# Side-chain substitutions in a minibinder for an SRPBCC domain protein

The site on this SRPBCC domain-containing protein from Planococcaceae posed a mixed chemical problem. Methionines and aromatic rings offered nonpolar surface for burial, but lay among acidic side chains and backbone groups that needed water or hydrogen-bonding partners. All structures and binding outcomes described here came from computational prediction, not measurement.

Target sequence: MSAKKTISRVEGLELIMERSFDAPKERVYSMFIEPDHIVRWWGPNGWETTVYKMEVKPGGVWHYCMRSPEGQEAWGKSIYREVDPPDRLVYVDAFSDEQGNEVTGMPVMLITLDFSSEGPGSKVISRTAFETQEELQKIIDMQAVEGMTETYDRLDNYLKEQQQS

Starting binder, 88 residues: FPFAFPSLARPTVRFSDGSSGDFQPLLSLKRVEGTDRYRGALVLYDRATNEAKYFPVEGDGSDDDPDVLRLRFLDETSATESGVTLRR

This is the structural model for those sequences.
Amino acid sequence: MSAKKTISRVEGLELIMERSFDAPKERVYSMFIEPDHIVRWWGPNGWETTVYKMEVKPGGVWHYCMRSPEGQEAWGKSIYREVDPPDRLVYVDAFSDEQGNEVTGMPVMLITLDFSSEGPGSKVISRTAFETQEELQKIIDMQAVEGMTETYDRLDNYLKEQQQS
Amino acid sequence: FPFAFPSLARPTVRFSDGSSGDFQPLLSLKRVEGTDRYRGALVLYDRATNEAKYFPVEGDGSDDDPDVLRLRFLDETSATESGVTLRR
Repeated sequence: MSAKKTISRVEGLELIMERSFDAPKERVYSMFIEPDHIVRWWGPNGWETTVYKMEVKPGGVWHYCMRSPEGQEAWGKSIYREVDPPDRLVYVDAFSDEQGNEVTGMPVMLITLDFSSEGPGSKVISRTAFETQEELQKIIDMQAVEGMTETYDRLDNYLKEQQQS
Repeated sequence: FPFAFPSLARPTVRFSDGSSGDFQPLLSLKRVEGTDRYRGALVLYDRATNEAKYFPVEGDGSDDDPDVLRLRFLDETSATESGVTLRR
């Protein structure tokens, strides 16, 4: 079994991550925009994601909660800016409460995902932009690279399960 | 955003003045390679003000109980001690 590797780097105020998948970009894109799929792979290892709202259109809301088996909860709310299947997805992500109110005091992240073909597979490049270096460092210190790497590994496994059916 | 978390019981926070608030805690830690120490952040969400506070922290395992992780705040203006129970 060949392990795909997630590559990360910091450029200015952006955290950039790249990951290849053994599925066409159209299929990978659908995994990011369909609630029945995203609940299967979104989140670090062992966590479960629940979608409370997911309106995949410019101005639409994605409101969700990730829960650990030990009872930790992390609520998020994204507002989509650009939805261009199968090539590009842009949204602003923030910590939220369970009612979808944005929490102050934590970074707000502008996330750009670009999907491209790579032979019979695909590549996803994500750019997460911050307003300041301090905000970027907070997110790095919360192990964003590690958490998203686990999340992409879960997506890779989910895609493989579907191919076996 | 999916941050990495160790398997932990819900953390309990006590400030150096003995107070505790109505906070929703979120703890993100990574093991320091080659050690039993952890480094990361504790985020405390205050439901009354809708504000989260971010505290850089370091954690060590307890010699007396392998299911307990002791936290130390790295920010000199923050609380100096917190207790966290690892849950299996």

Each round modified the best design so far, called the reference. Substitutions always refer to the binder.

## Round 1: F1I, F5N, R87Y

Binder Phe1 lay against target Met109, Ile111, Ala144 and Met148, and binder Phe5 against target Pro44 and Trp47. Binder Arg87 had no stable contact. The predicted effect of the three substitutions was a probable wash.

Ile1 kept the backbone hydrogen bonds to target Tyr64 and Asp93 and touched Met109 and Ile139, while Asn5 and Tyr87 made no lasting contact. Neither phenyl ring appeared essential.

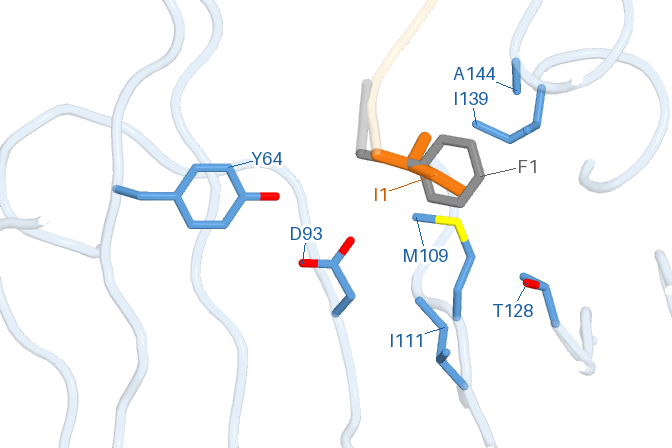
F1I near target Tyr64, Asp93, Met109 and Ile139, with the old side chain gray, the new one orange and target residues blue. These views use one predicted model apiece and draw its polar contacts as dashes; the discussion ignores those that don't recur across predictions.

## Round 2: L27R, N50T

The backbone of binder Leu27 hydrogen-bonded to target Gln72, and binder Asn50 bonded to target Glu102 and Thr104. Set against the reference, the variant's predicted binding was far inferior.

No reliable binding geometry emerged. Threonine's branched side chain may have disturbed the backbone pairing with target Thr104, but the substitutions were not separated.

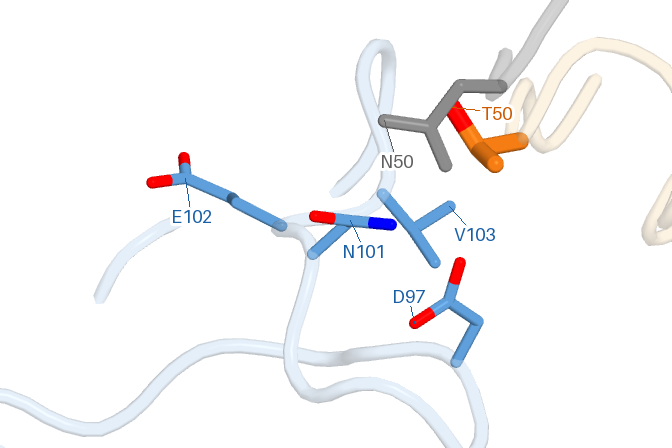
N50T with target Asp97, Asn101, Glu102 and Val103.

## Round 3: F3Q, E51R

Binder Phe3 rested among target Phe95, Ile139, Met142 and Ala144, while binder Glu51 grazed target Val103 and Thr104. Put simply, the variant was predicted to stick about as well as before.

Gln3 only brushed target Pro44, and Arg51 lay against target Thr104. New contacts, including binder Ala41 with target Asp141, may have offset the lost aromatic packing.

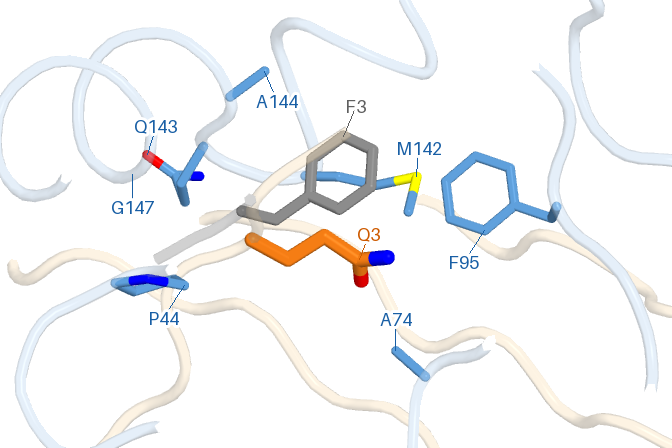
F3Q with target Pro44, Phe95, Met142 and Ala144.

## Round 4: P6E, Y38H

Binder Pro6 skimmed target Gln72, and binder Tyr38, also in a loop, had no stable contact. The computed effect on binding was a probable improvement, and both substitutions entered the reference.

Glu6 only grazed target Glu70, and His38 stayed off the interface. Binder Ala41 gained contact with target Met142, but other contacts disappeared, leaving the benefit unexplained.

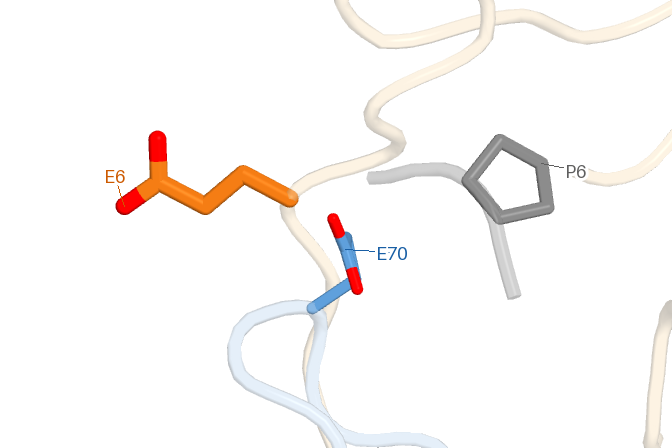
P6E near target Glu70, with the old binder overlaid on the new pose.

## Round 5: N50R, Y54F

Binder Asn50 hydrogen-bonded to target Glu102 and Thr104, and binder Tyr54 lay on target Lys138 and Met142. The variant's modelled binding was indistinguishable from that of the reference.

Arg50 preserved the bonds to target Thr104 and formed a salt bridge with Asp97. Phe54 covered target Met106, Lys138, Asp141 and Met142. Keeping the backbone pairing and the ring apparently sufficed.

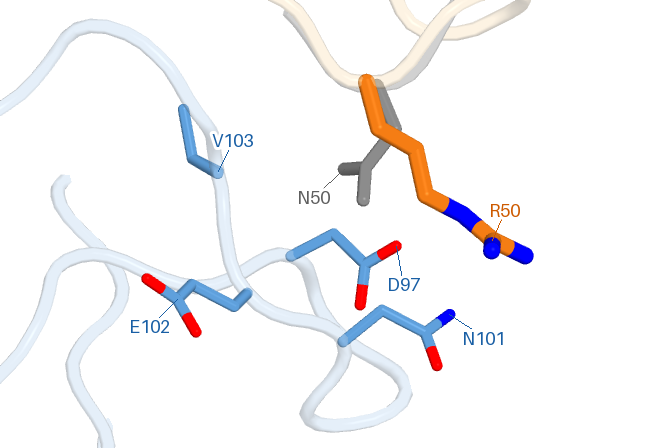
N50R with target Asp97, Asn101, Glu102 and Val103.

## Round 6: L8F, L27R

Binder Leu8 had no persistent partner, and the backbone of binder Leu27 bonded to target Gln72. These substitutions were predicted to leave binding essentially unchanged.

Phe8 remained unengaged. Arg27 formed a salt bridge with target Glu150, while binder Ser28 lost its hold on target Met142. Tolerance of L27R here cast suspicion on N50T in round 2, although the background differed.

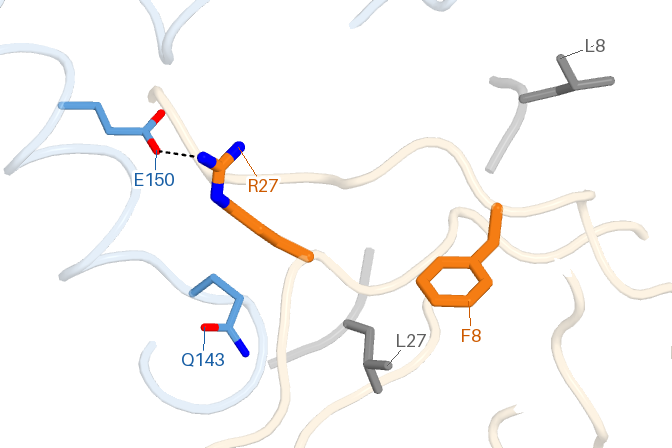
L27R and L8F with target Gln143 and Glu150, the old binder overlaid on the new pose.

## Round 7: A52K, Y54H

Binder Ala52 paired its backbone with target Thr104 and touched Met106, while binder Tyr54 rested on target Lys138 and Met142. The predicted effect was a probable impairment, and a large one.

The complex could not be placed with confidence. A long, charged lysine and a smaller, more polar ring may both have suited this methionine-rich surface poorly.

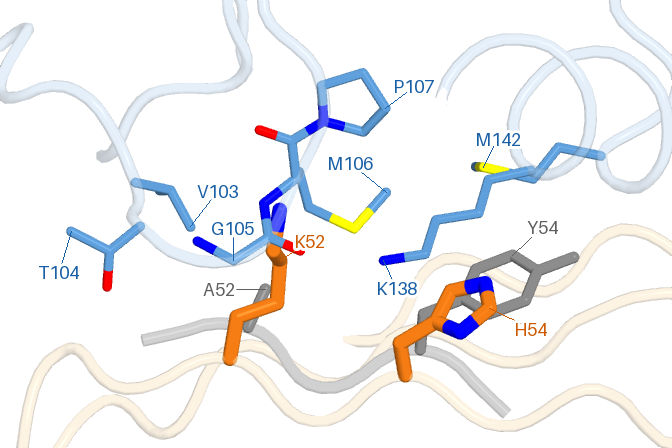
A52K and Y54H overlaid on the earlier pose, near target Thr104, Met106, Lys138 and Met142.

## Round 8: F5H, K30H, N50R

Binder Phe5 now only grazed target Glu70. Binder Lys30 touched target Gln143 and formed a salt bridge with Glu146, and binder Asn50 bonded to target Glu102 and Thr104. The variant's computed binding matched that of the reference.

His5 made no stable contact, His30 hydrogen-bonded to target Gln143, and Arg50 again kept the bonds to target Thr104. The Lys30 salt bridge thus seemed replaceable.

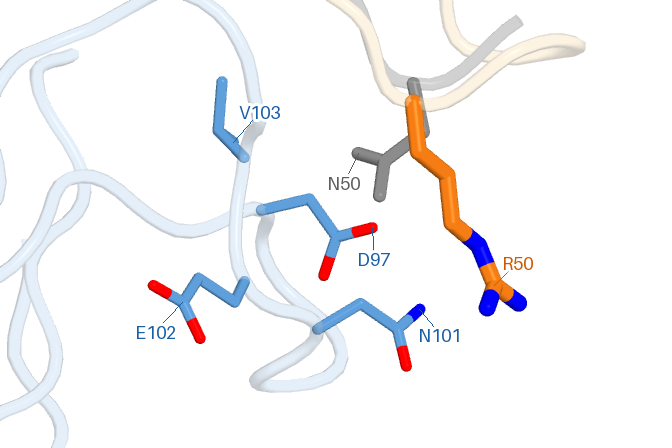
N50R beside target Asp97, Asn101, Glu102 and Val103.

## Round 9: S28T, A52S

Binder Ser28 hydrogen-bonded to target Gln143 and the Met142 backbone, and binder Ala52 met target Thr104 and Met106. Put simply, the variant was predicted to stick less tightly.

Ser52 retained alanine's contacts, whereas Thr28 lost the hydrogen bonds and only skimmed target Asp141 and Met142. The added methyl group may have been too bulky, though a hydroxyl beside target Met106 could also have contributed.

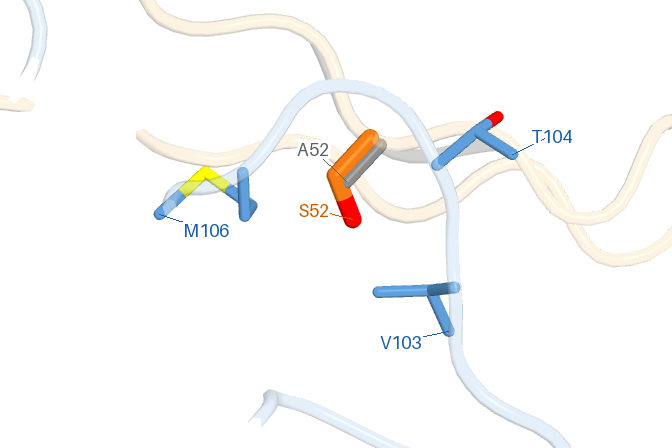
A52S with target Val103, Thr104 and Met106.

## Round 10: L26Y, Y54R

Binder Leu26 touched target Ala74, and binder Tyr54 covered target Lys138 and Met142. The modelled effect on binding was probably a severe impairment.

No dependable bound structure resulted. Arginine would have replaced a ring with a positive charge near target Lys138, and tyrosine may have crowded target Ala74. Either could have been responsible.

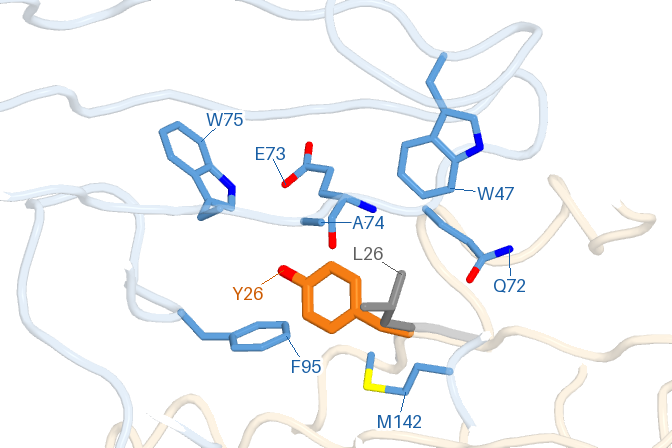
L26Y overlaid on the earlier pose, near target Trp47, Gln72, Ala74 and Phe95.

## Round 11: T80D, G83S

Neither binder Thr80, in a loop, nor binder Gly83, in the sixth strand, had stable target contacts. Set against the reference, the variant's predicted binding was far superior, and it became the new reference.

Asp80 and Ser83 also stayed off the interface, but binder Ala4, Phe5 and Leu8 gained packing against target Glu146, Ala74 and Gln72, respectively. The effect was presumably indirect, perhaps through a steadier binder fold.

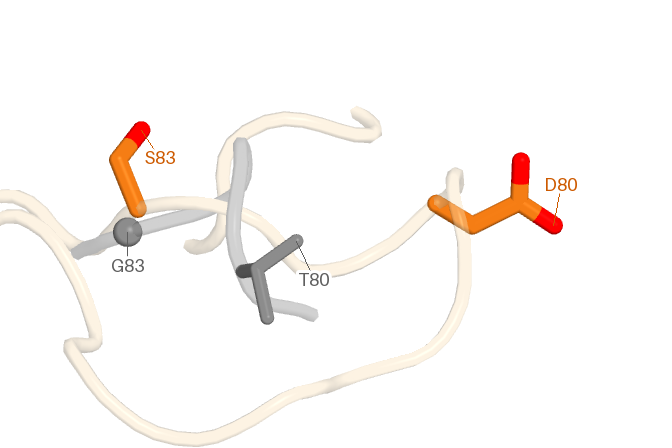
T80D and G83S, with the old binder overlaid on the new pose and no target residue close enough to draw.

## Round 12: P2I, L8Q, L26Y

Binder Pro2 nestled against target Trp42, Gly43, Met148 and Thr151. Binder Leu8 touched and hydrogen-bonded to target Gln72, and binder Leu26 met target Ala74. The variant was expected to stick much less tightly.

Ile2 shifted toward target Pro44 and Met66, Gln8 only grazed target Glu70, and Tyr26 met target Gln72 and Glu73. Binder Phe1 lost its bond to target Tyr64, suggesting that the N-terminal segment had been partly unseated.

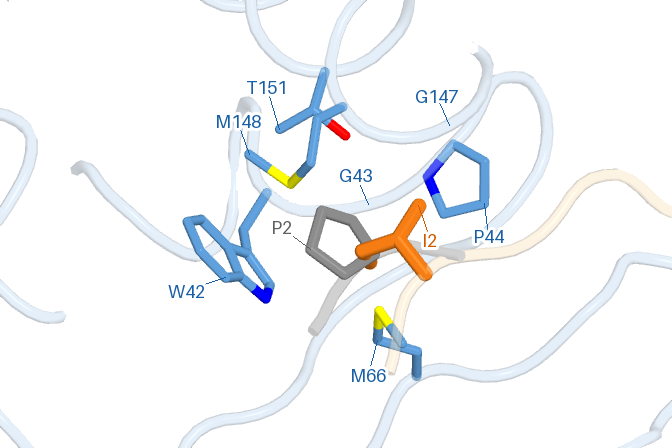
P2I with target Trp42, Pro44, Met66, Met148 and Thr151.

## Round 13: V32I, D75N

Binder Val32 and Asp75 both sat in loops without lasting target contacts. The predicted effect was a probable impairment.

Neither new side chain engaged the target. Binder Ser7 switched from target Ser68 to Glu70, and binder Ala9 and Ala41 lost packing, but the contacts did not reveal why.

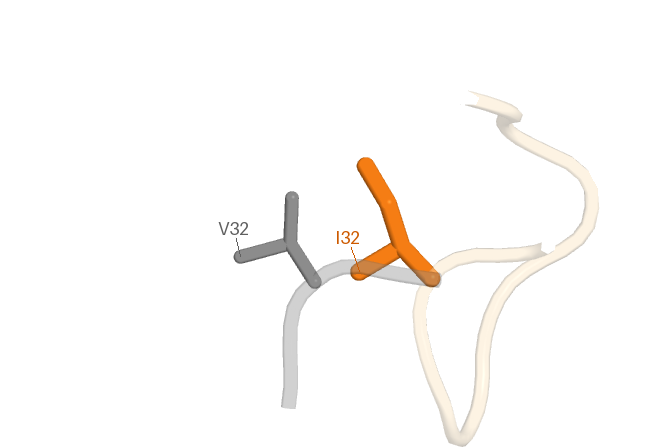
V32I, with no target residue close enough to draw.

## Round 14: E6R, L8R, V43L

Binder Glu6 skimmed target Trp47 and Gln72, binder Leu8 engaged target Gln72, and binder Val43 touched target Met106. The variant's computed binding was far inferior to that of the reference.

Leu43 additionally reached target Phe95, but both arginines barely met the target, and binder Ser7 lost its bond to target Ser68. Disruption of this loop may have outweighed the added packing.

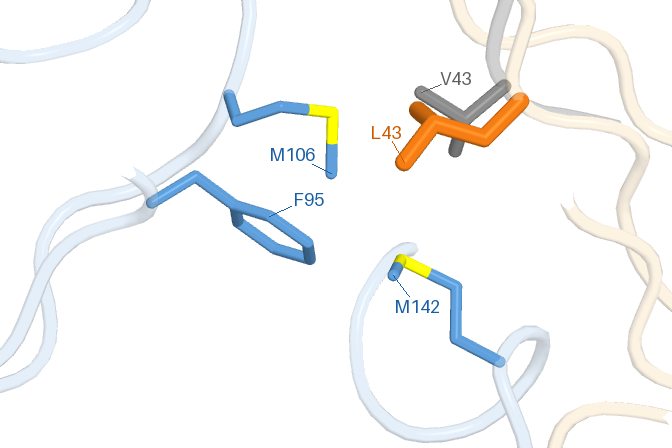
V43L with target Phe95, Met106 and Met142.

## Round 15: S7H, K30Y

Binder Ser7 hydrogen-bonded to target Ser68, while binder Lys30 lay along target Gln143 and paired with the charge of Glu146. The substitutions were predicted to make the binder stick far less tightly.

His7 had no stable partner, and Tyr30 spread toward target Gly147 and Glu150 without a salt bridge. Since K30H had been tolerated, tyrosine's bulk or the change at position 7 seemed likelier causes than lost charge.

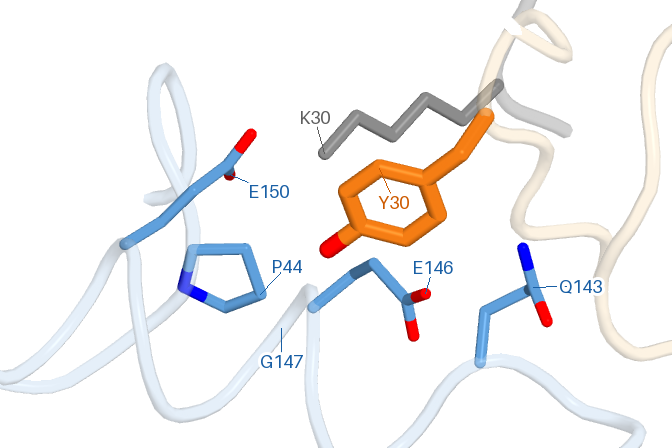
K30Y with target Gln143, Glu146, Gly147 and Glu150, the old binder overlaid on the new pose.

## Round 16: P25M, L29V, E51R

The backbones of binder Pro25 and Leu29 bonded to target Gln72 and Gln143, respectively, and binder Glu51 grazed target Val103 and Thr104. The modelled effect was a probable impairment.

Met25 and Arg51 kept their predecessors' contacts, but Val29 lost its bond, as did the backbone of binder Asn50 with target Thr104. Weakened backbone anchoring was a plausible cause.

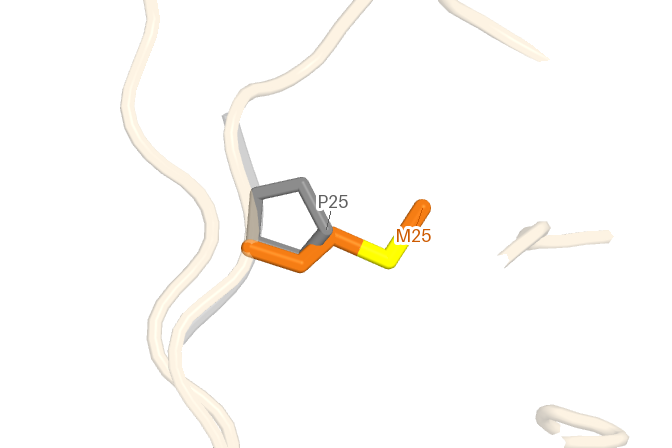
P25M, with no target residue close enough to draw.

## Round 17: A9D, G59D, D75N

Binder Ala9 rested on target Glu70, whereas binder Gly59 and Asp75 had no stable contacts. The variant's predicted binding was superior, and all three substitutions were carried forward.

Asp9 stayed against target Glu70 despite their like charges, and Asp59 and Asn75 remained off the interface. The contacts did not explain the gain, and D75N had also accompanied a loss in round 13.

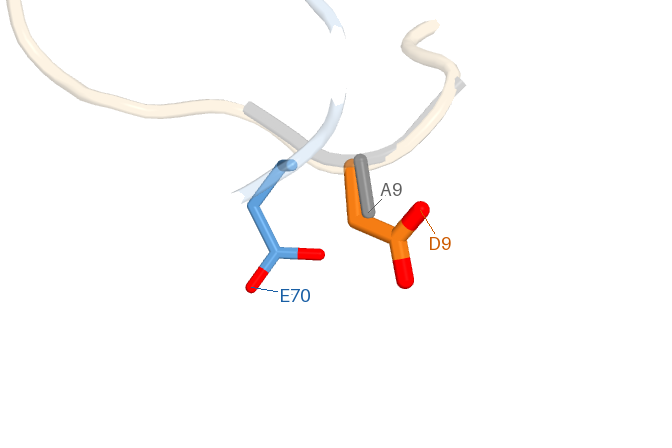
A9D beside target Glu70.

## Round 18: S28F, A41Y

Binder Ser28 and Ala41 both touched target Met142 and hydrogen-bonded to the target backbone, at Met142 and Asp141, respectively. Put simply, the variant was predicted to stick less tightly.

Phe28 still touched target Met142 and Gln143, and Tyr41 touched Asp141, but both hydrogen bonds vanished. As with S28T, larger side chains may have prevented a close approach.

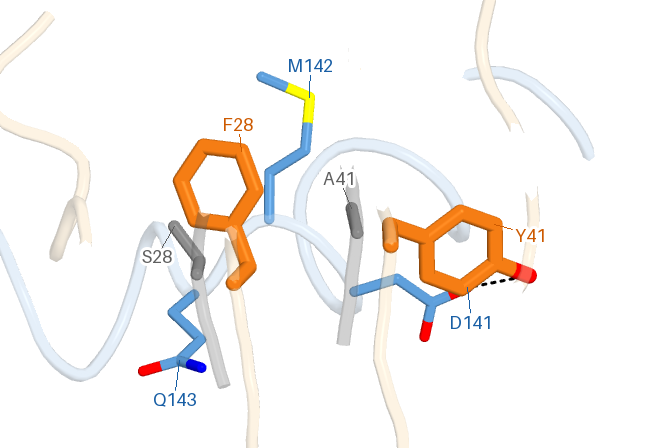
S28F and A41Y with target Asp141, Met142 and Gln143.

## The final design and the target's preferences

The best design came from round 17 and carried P6E, A9D, Y38H, G59D, D75N, T80D and G83S. Its predicted binding far exceeded that of the start, and its interface was modelled with confidence.

Final binder: FPFAFESLDRPTVRFSDGSSGDFQPLLSLKRVEGTDRHRGALVLYDRATNEAKYFPVEDDGSDDDPDVLRLRFLNETSADESSVTLRR

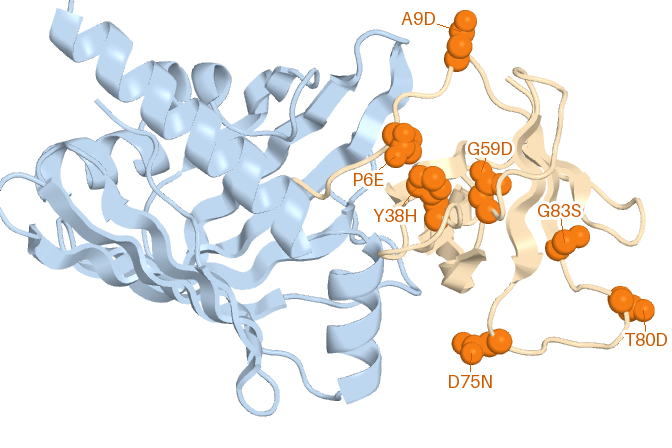
The final complex, with the target pale blue, the binder pale orange and side chains that differ from the start as orange spheres.

The predictions favored a largely nonpolar binder N-terminus, with Phe1, Pro2, Phe3 and Phe5 covering target Trp42, Phe95, Met109 and Met148, although individual rings were replaceable. The best design also kept binder Ser7 and Leu8 against target Ser68 and Gln72.

Around target Met106 and Met142, the models favored small residues at binder positions 28, 41 and 52, and tyrosine or phenylalanine at 54. Binder positions 50 and 52 supplied backbone pairing with target Thr104, and 50 accepted asparagine or arginine.

Substitutions to avoid, judged only in combinations, included bulk at binder positions 28 and 41, tyrosine at 26, threonine at 50, polar residues at 8, and histidine or arginine at 54. New salt bridges brought no evident predicted gain, whereas the largest improvement came from positions outside the interface.